# Reshaping a minibinder against a HIT family hydrolase

The target is a histidine triad (HIT) family hydrolase from the Bacteroidota/Chlorobiota group, and the binder is a 73-residue miniprotein.

Target sequence: MSSIFTKIINGEIPCHKVAETEHYFAFLDIAPFVEAHTLVIPKREVDYIFDLTDEELSGLICFAKRVAKAIEEVTGCPRMALAVMGLEVPHAHIHLGPIRSEGDFRPENRAKTPPTSDELAETARKIRSVYERDNR

Starting binder: QRSYSSSNGANGYYIQFHRGRANLAFFDKEKGVILAYRSVPLEEALEVLEEFRPRLTPEVYEEAKRVIEEELQ

Folding the sequences together gives this model.
Amino acid sequence: MSSIFTKIINGEIPCHKVAETEHYFAFLDIAPFVEAHTLVIPKREVDYIFDLTDEELSGLICFAKRVAKAIEEVTGCPRMALAVMGLEVPHAHIHLGPIRSEGDFRPENRAKTPPTSDELAETARKIRSVYERDNR
Amino acid sequence: QRSYSSSNGANGYYIQFHRGRANLAFFDKEKGVILAYRSVPLEEALEVLEEFRPRLTPEVYEEAKRVIEEELQ
């Protein structure tokens, strides 16, 4: 059966994709905690991130690192935050977000006025361009 | 663990009911725009639908409403 994230991976629900490999997928959150907030997910639908095999989990985190480096370049942030929560959507996902202070990347910061689709598309284009340049 | 969808390109929805929650997406596949993605307790799903009603076609709104009401009953 399919989570909403599986529908996004399959192109049945649109998203702002930033990177994809055979086993992993990354796209922008549309209600971000911070600018360029990105979700990094395995294509295999597993509810709980710690139910992934060690191989899957290792690959997921390494893919997240590559995505994080692209976001870091695009945003110029001093650090990238990484967080796992996962009670809402039953599909394992890692949150990535550029931060300048420790309080920047919290669920409570979710934007009351989310970015427009055009803004998200431009952000995704920039991140995708850097990712593809560096991970050919 | 049940899911429902309808899409013809201009507006669409996907709703998954899982363990007392509703995971809702409303979108325009033709324009490549996601309008909403929300995960809420099932009893809040109609409120979320009404929040996005002005941005949905009548057909998508009515289908989504029927699906949620059936799950609540």
């Amino acid at each position: 059966m399919s989570s909403i994230f599986t529908k996004i991976i399959n192109g049945e629900i649109p998203c702002h994709k930033v990177a994809e490999t055979e086993h992993y997928f990354a796209f922008l959150d549309i209600a971000p905690f911070v600018e360029a907030h990105t979700l990094v997910i395995p294509k295999r639908e597993v509810d709980y991130i710690f139910d992934l095999t060690d191989e899957e989990l290792s690959g997921l985190i390494c893919f997240a690192k590559r995505v994080a480096k692209a976001i870091e370049e695009v945003t110029g942030c001093p650090r990238m935050a990484l967080a796992v929560m996962g009670l809402e959507v039953p599909h394992a996902h890692i949150h990535l977000g550029p931060i300048r202070s420790e309080g920047d990347f919290r669920p409570e910061n979710r934007a009351k006025t989310p970015p427009t689709s055009d803004e998200l598309a431009e952000t995704a284009r920039k991140i995708r361009s850097v990712y593809e340049r560096d991970n050919r | 663990q049940r899911s429902y969808s309808s899409s013809n390109g201009a507006n669409g929805y996907y709703i998954q009911f899982h363990r007392g929650r509703a995971n809702l997406a409303f979108f325009d596949k033709e324009k490549g725009v996601i309008l909403a993605y929300r995960s809420v307790p099932l009893e809040e799903a109609l409120e979320v639908l009404e929040e996005f009603r002005p941005r949905l076609t009548p057909e998508v709104y009515e289908e989504a409403k029927r699906v949620i009401e059936e799950e609540l009953q």

The site includes the target's N-terminal segment, with Ile4, Lys7, Ile13 and Pro14, along with Ile30 and the loop from Glu88 to Pro90. The binder meets this largely nonpolar surface with its four β-strands.

Every structure and outcome here comes from computation, not from an assay. All changes are in the binder, and each mutant is built on and compared with the running best, initially the starting design.

## p.Leu24Arg and p.Asp28Trp

Binder Leu24 and Asp28, on strand 3, only graze target Ile4 and Pro14, respectively. The mutant is strongly disfavored by the calculation and has no reliable placement on the target. Arginine may disrupt the binder's own packing, or tryptophan may crowd the strand's end.

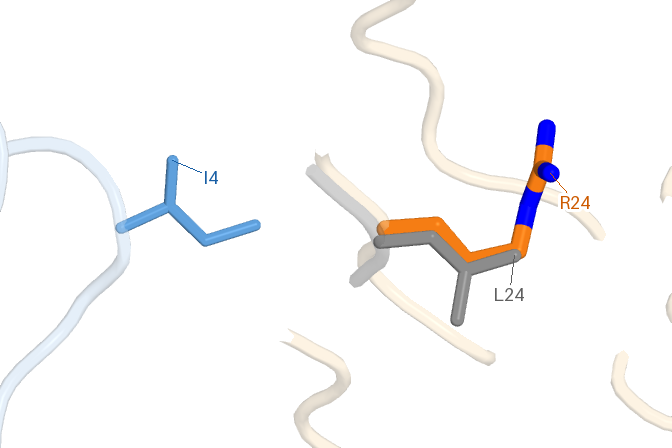
Close-up of p.Leu24Arg near target Ile4, with the old side chain gray, the new one orange and the target's residues blue. Throughout, dashed lines are the polar contacts of just the one model drawn; a bond that most other predictions lack is treated as absent in the text.

## p.Gln16Glu and p.Tyr37Met

Binder Gln16, on strand 2, brushes target Ser2, Ser3, Ile4 and Pro90, while Tyr37, on strand 4, lies against target Ile4, Phe5, Ile30 and Val89. Predicted binding is about the same. The glutamate rests on target Pro90, and the methionine keeps target Ile4 and Ile30, suggesting that a flexible nonpolar chain can replace the ring in this setting.

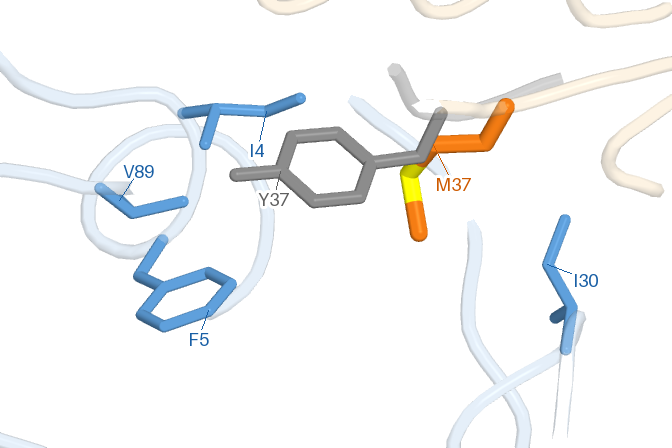
Close-up of p.Tyr37Met with target Ile4, Phe5, Ile30 and Val89.

## p.Lys29Gly

Binder Lys29 sits in a loop, just reaching target Gly11 and Glu12. The mutant is predicted to bind more weakly, and its position becomes uncertain. Glycine may loosen the loop or forfeit a mild attraction to the target's glutamate.

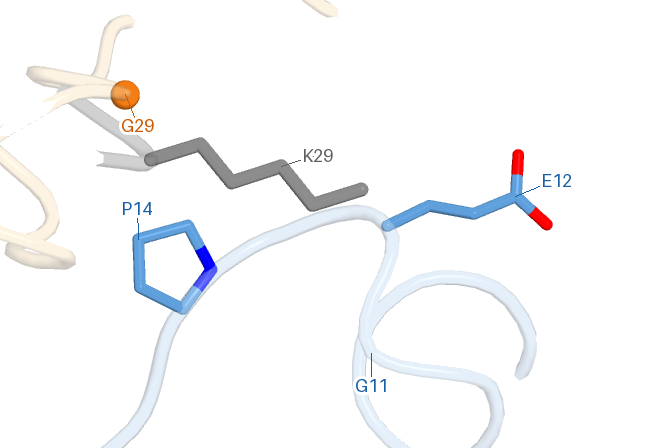
Close-up of p.Lys29Gly with target Gly11, Glu12 and Pro14.

## p.Gly32Arg

Binder Gly32, on strand 4, makes only glancing contact with target Pro14. The calculation is indifferent to this change. Arginine covers that proline and hydrogen-bonds to the backbone of target Gly11, while binder Tyr14 picks up target Ser3. Losses elsewhere may offset this: binder Ala25 leaves target Ile4, binder Tyr37 leaves target Val89, and binder Ser39 loses its hydrogen bond to the backbone of target Glu88.

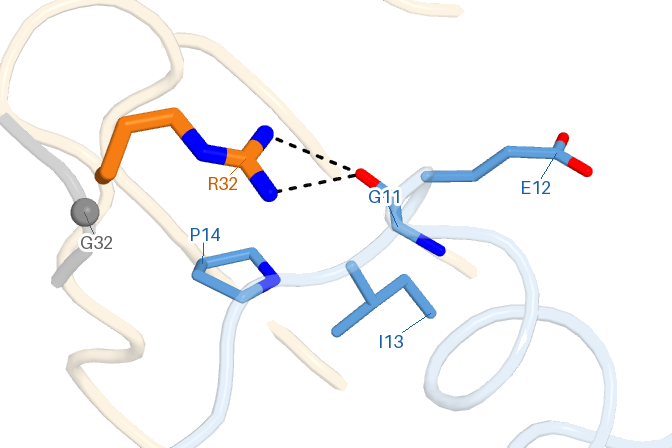
Close-up of p.Gly32Arg with target Gly11, Glu12, Ile13 and Pro14.

## p.Gly32Tyr

The same binder glycine, at the edge of target Pro14, now becomes aromatic. Predicted binding hardly moves. Like arginine, tyrosine reaches target Pro14 and the Gly11 backbone, while the contact with target Val89 and the hydrogen bond to target Glu88 disappear. There seems to be room for a large side chain, with no net reward here.

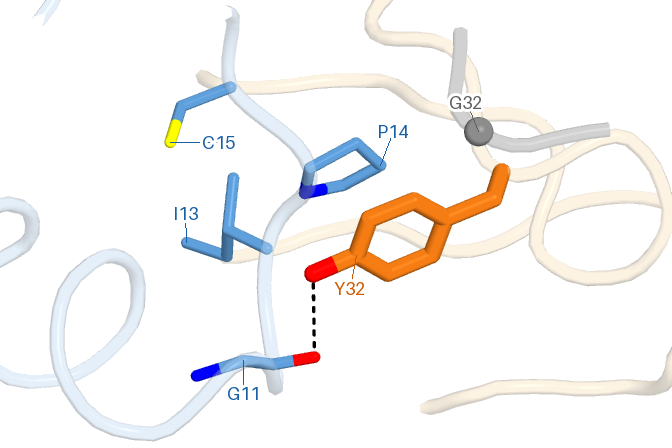
Close-up of p.Gly32Tyr with target Gly11, Ile13, Pro14 and Cys15.

## p.Gln1Arg and p.Tyr14Leu

Binder Gln1 skims target Met1. Binder Tyr14, on strand 2, nestles against target Ile4, Lys7 and Ile13 and hydrogen-bonds to the backbone of target Ser2. The pair is computed to be unfavorable, with no dependable binding arrangement. Leucine lacks both ring and hydroxyl, a plausible cause, though the arginine may contribute.

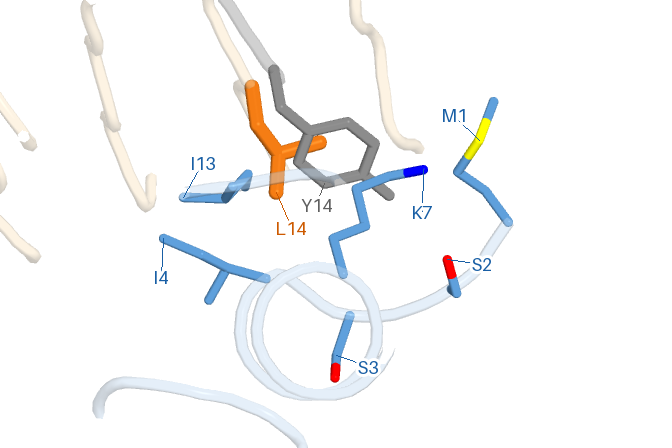
Close-up of p.Tyr14Leu with target Met1, Ser2, Ser3, Ile4, Lys7 and Ile13.

## p.Ile34Tyr and p.Ser39Lys

On strand 4, binder Ile34 leans on target Ile30, and binder Ser39 touches target Glu88 and hydrogen-bonds to its backbone. This mutant is predicted to bind worse and cannot be placed with confidence. Either larger side chain might crowd the interface, despite the lysine's complementary charge.

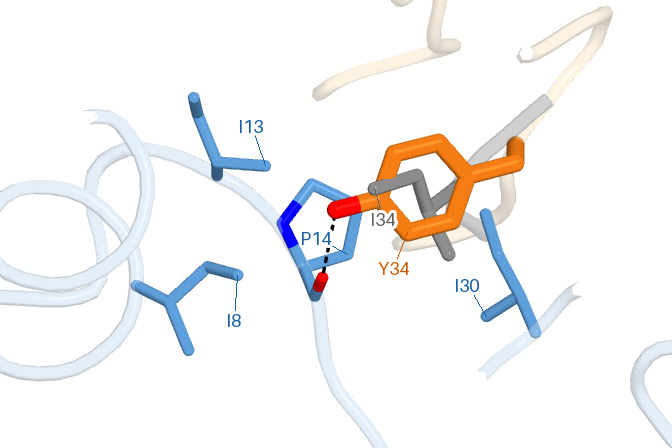
Close-up of p.Ile34Tyr with target Ile8, Ile13, Pro14 and Ile30.

## p.Glu70Lys

Binder Glu70, in helix 2, has no lasting contact with the target. Reversing its charge is computed to be roughly neutral, and the lysine also stays clear. The contact with target Val89 and the hydrogen bond to target Glu88 vanish even with this remote change, so both may be marginal.

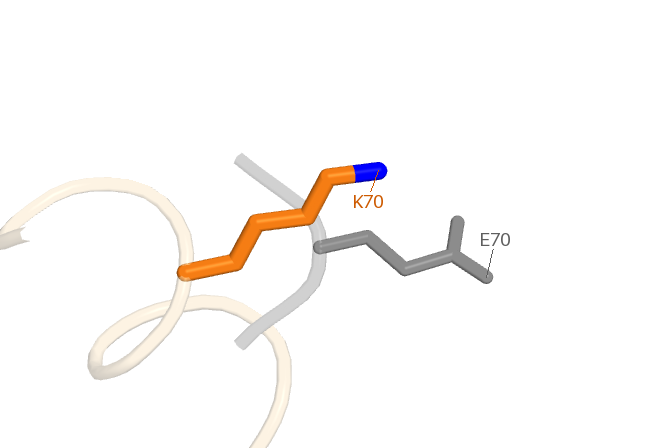
Close-up of p.Glu70Lys, with no target residue near enough to draw.

## p.Asn23Lys and p.Asp28Ile

Binder Asn23, on strand 3, contacts target Ile4, while binder Asp28 lies at the fringe of target Pro14. The mutant is predicted to bind much more weakly, and no clear pose emerges. Lysine may suit the nonpolar neighbor poorly. Alternatively, since both mutants lacking Asp28 fare badly, that aspartate may support the adjoining binder loop.

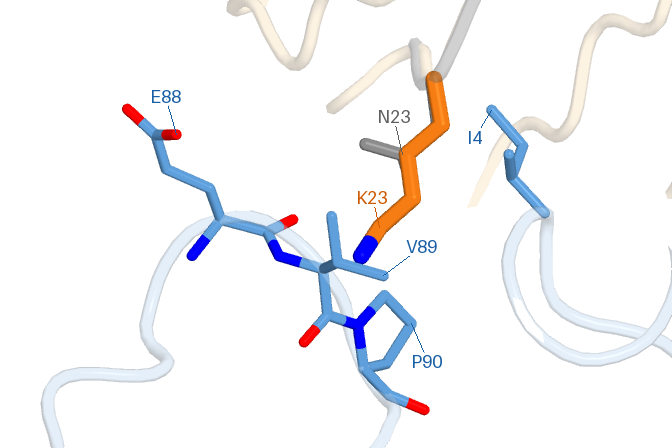
Close-up of p.Asn23Lys, laid onto the earlier design's pose, with target Ile4, Glu88, Val89 and Pro90.

## p.Tyr14Pro and p.Ser39Thr

Binder Tyr14 and Ser39 hydrogen-bond to the backbones of target Ser2 and Glu88, respectively. Changing both is computed to be highly unfavorable, leaving the complex poorly defined. Proline is the likelier cause, since it removes the aromatic contacts and a backbone NH within a strand, but it is not tested alone.

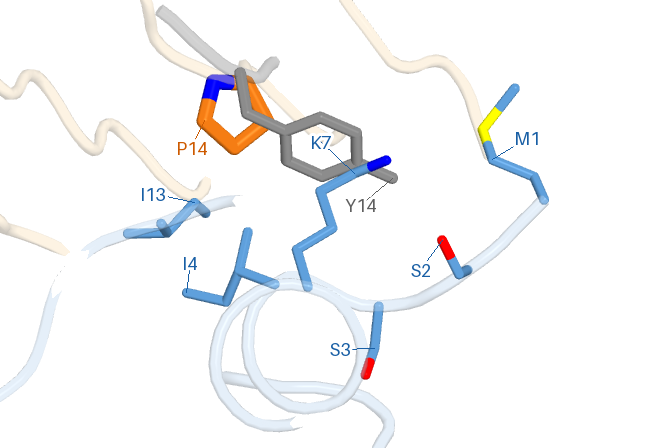
Close-up of p.Tyr14Pro with target Met1, Ser2, Ser3, Ile4, Lys7 and Ile13.

## p.Ile34Pro

Binder Ile34 rests against target Ile30. With proline there, the design is predicted to bind far more tightly and becomes the running best.

The proline touches target Pro14, Cys15 and His16 as well as Ile30. Binder Tyr37 also shifts, giving up target Ile4 and Val89 for target Ile8, Phe27 and a hydrogen bond to the Pro14 backbone. The hydrogen bond from binder Ser39 is lost. Proline's compact, rigid ring probably lets strand 4 settle closer to the target, repositioning the tyrosine.

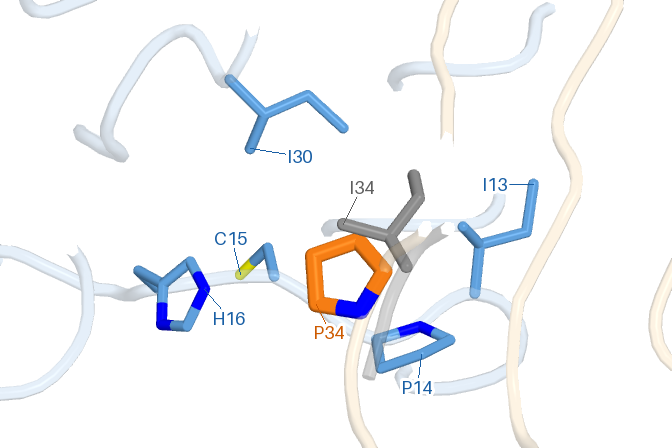
Close-up of p.Ile34Pro with target Ile13, Pro14, Cys15, His16 and Ile30.

## p.Thr57Ser

Binder Thr57 lies in a loop with no persistent target contact. On the Pro34 background, the calculation shows no real preference. Serine stays out of the interface too, so the missing methyl group probably matters little.

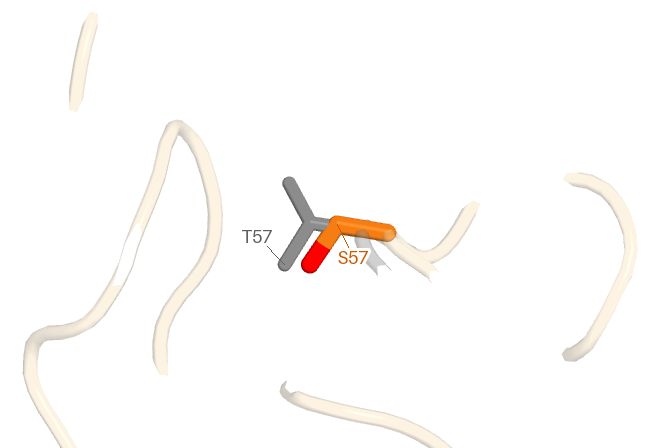
Close-up of p.Thr57Ser, with no target residue within drawing range.

## p.Tyr4Phe and p.Pro34Ala

Binder Tyr4, on strand 1, has no regular target partner, whereas binder Pro34 meets target Pro14, Cys15, His16 and Ile30. The mutant is disfavored by the calculation. The phenylalanine stays clear, and the alanine only brushes target Pro14 and Ile30. Binder His18 gains a hydrogen bond to target Asp47, but binder Ala25 loses target Ile13 and binder Tyr37 loses target Phe27. This suggests that small size alone cannot replace the proline ring, although the phenylalanine may also matter.

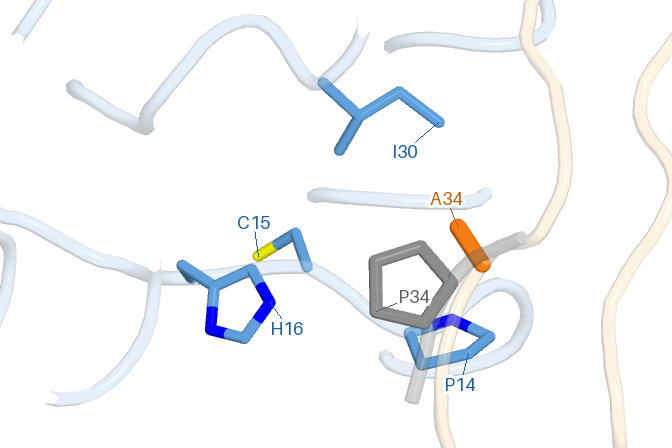
Close-up of p.Pro34Ala with target Pro14, Cys15, His16 and Ile30.

## p.Arg19Pro and p.Ser39Gln

Binder Arg19, in a loop, forms a salt bridge with target Asp47, and binder Ser39 touches target Glu88. The mutant is predicted to bind far worse. The proline makes no stable contact, while the glutamine reaches target Glu88 and Val89. Binder Gln16 replaces Tyr14 in hydrogen-bonding to the backbone of target Ser2. The lost salt bridge or a distorted loop could explain the drop, without ruling out the glutamine.

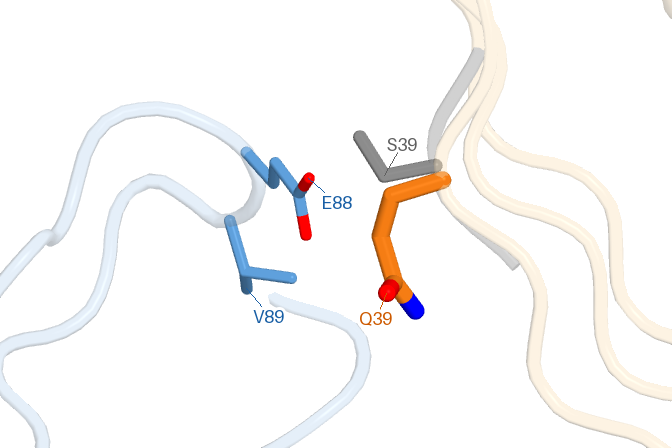
Close-up of p.Ser39Gln with target Glu88 and Val89.

## p.Val33Pro and p.Pro34Ile

Binder Val33 lightly touches target Pro14 and Ser117, beside binder Pro34 in its niche between target Pro14 and Ile30. Moving the proline back one position is heavily disfavored by the calculation, and no trustworthy pose remains. The result fits a need for proline precisely at 34, and proline at 33 may itself distort the strand.

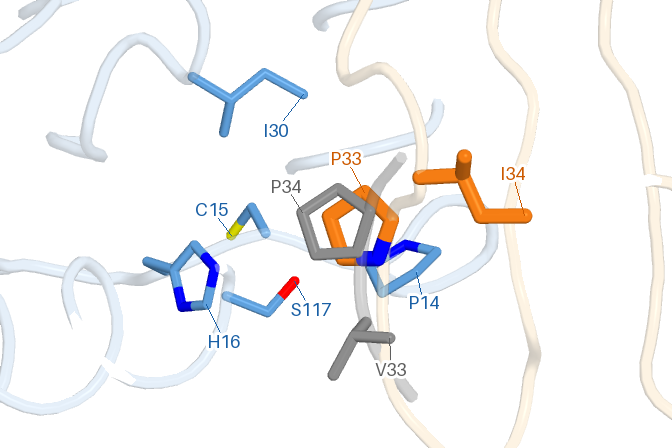
Close-up of p.Pro34Ile and p.Val33Pro, laid onto the earlier design's pose, with target Pro14, Cys15, His16, Ile30 and Ser117.

## p.Ala25Gly

Binder Ala25, on strand 3, sets its methyl group against target Ile4 and Ile13. Removing it is computed to be very unfavorable. Glycine retains only a faint contact with target Ile4. Binder Tyr14 gains a hydrogen bond to that residue's backbone, and binder Tyr37 slips toward it, away from target Ile8 and Phe27. The methyl likely fills a small hydrophobic space, and glycine may also destabilize the strand.

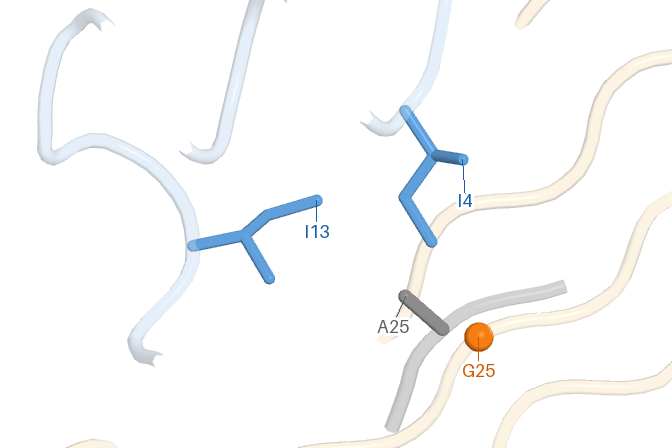
Close-up of p.Ala25Gly with target Ile4 and Ile13.

## p.Asn23Ile and p.Tyr37Val

Binder Asn23 adjoins target Ile4, while binder Tyr37 contacts target Ile8, Phe27, Ile30 and the Pro14 backbone. Much weaker binding is predicted for this mutant. The isoleucine touches target Ile4 and Pro90, and the valine only target Ile4 and Ile30. Binder Arg21 and Ser39 gain contact and a hydrogen bond, respectively, with target Glu88, but binder Ala25 loses target Ile13. Valine is probably too short for the tyrosine's pocket, though the isoleucine may share the cost.

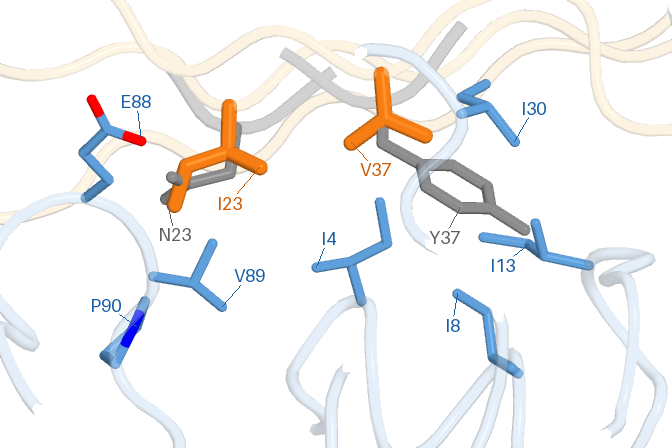
Close-up of p.Tyr37Val and p.Asn23Ile with target Ile4, Ile8, Ile13, Ile30, Glu88, Val89 and Pro90.

## p.Phe27Trp and p.Gly32Arg

Binder Phe27, on strand 3, covers target Ile13 and Pro14, and binder Gly32 just reaches the same proline. The pair is favored by the calculation and becomes the running best.

Tryptophan keeps both partners, while arginine lies against target Pro14 and hydrogen-bonds to the backbone of target Gly11. Binder Ser39 regains its hydrogen bond to target Glu88. Arginine alone was neutral on the starting design, so the gain could come from the broader tryptophan ring, the Pro34 background helping arginine, or the combination.

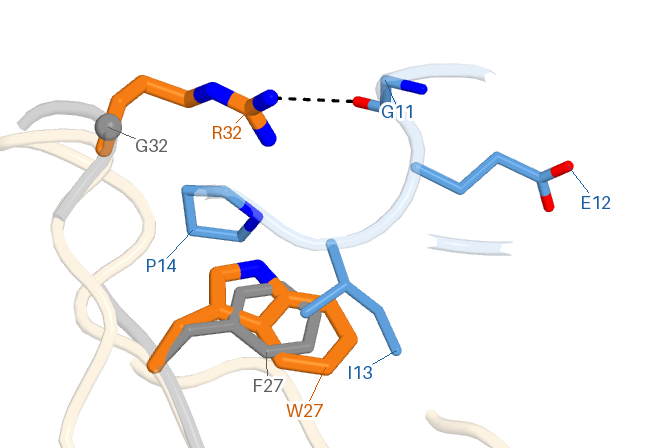
Close-up of p.Phe27Trp and p.Gly32Arg with target Gly11, Glu12, Ile13 and Pro14.

## The resulting design

The overall best carries p.Phe27Trp, p.Gly32Arg and p.Ile34Pro. It is predicted to bind far better than the starting design, with a confidently modelled interface.

Final binder: QRSYSSSNGANGYYIQFHRGRANLAFWDKEKRVPLAYRSVPLEEALEVLEEFRPRLTPEVYEEAKRVIEEELQ

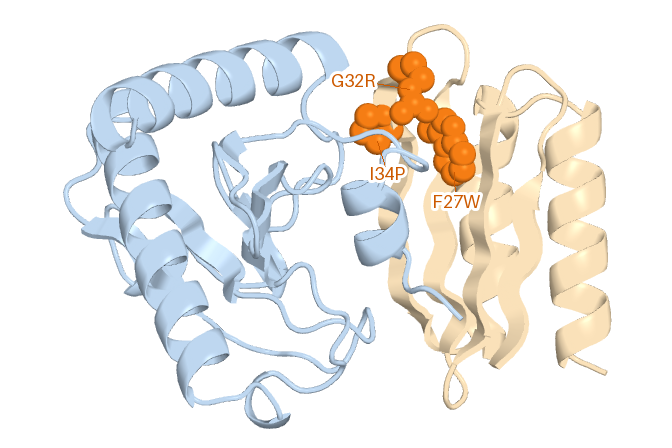
The whole final complex, with the target pale blue, the binder pale orange and the side chains that differ from the start as orange spheres.

## What this target wants from a binder

The predictions favor close nonpolar packing around target Ile13, Pro14 and Ile30. The clearest single-change evidence supports proline at binder position 34 and alanine rather than glycine at 25. Around these, the favored design places tyrosines at binder positions 14 and 37, each combining ring contacts with a hydrogen bond to the target's backbone. Binder Trp27 and Arg32 are favored together over target Pro14, while at the rim binder Arg19 pairs with target Asp47 and binder Ser39 meets target Glu88.

The predictions argue against glycine at binder positions 25 and 29 and against treating proline as useful anywhere. More tentatively, because the changes came in pairs, they discourage shrinking binder Tyr14, putting valine at 37, or replacing binder Arg19, Asp28 or Ser39. The remote changes at binder positions 57 and 70 offer no predicted gain.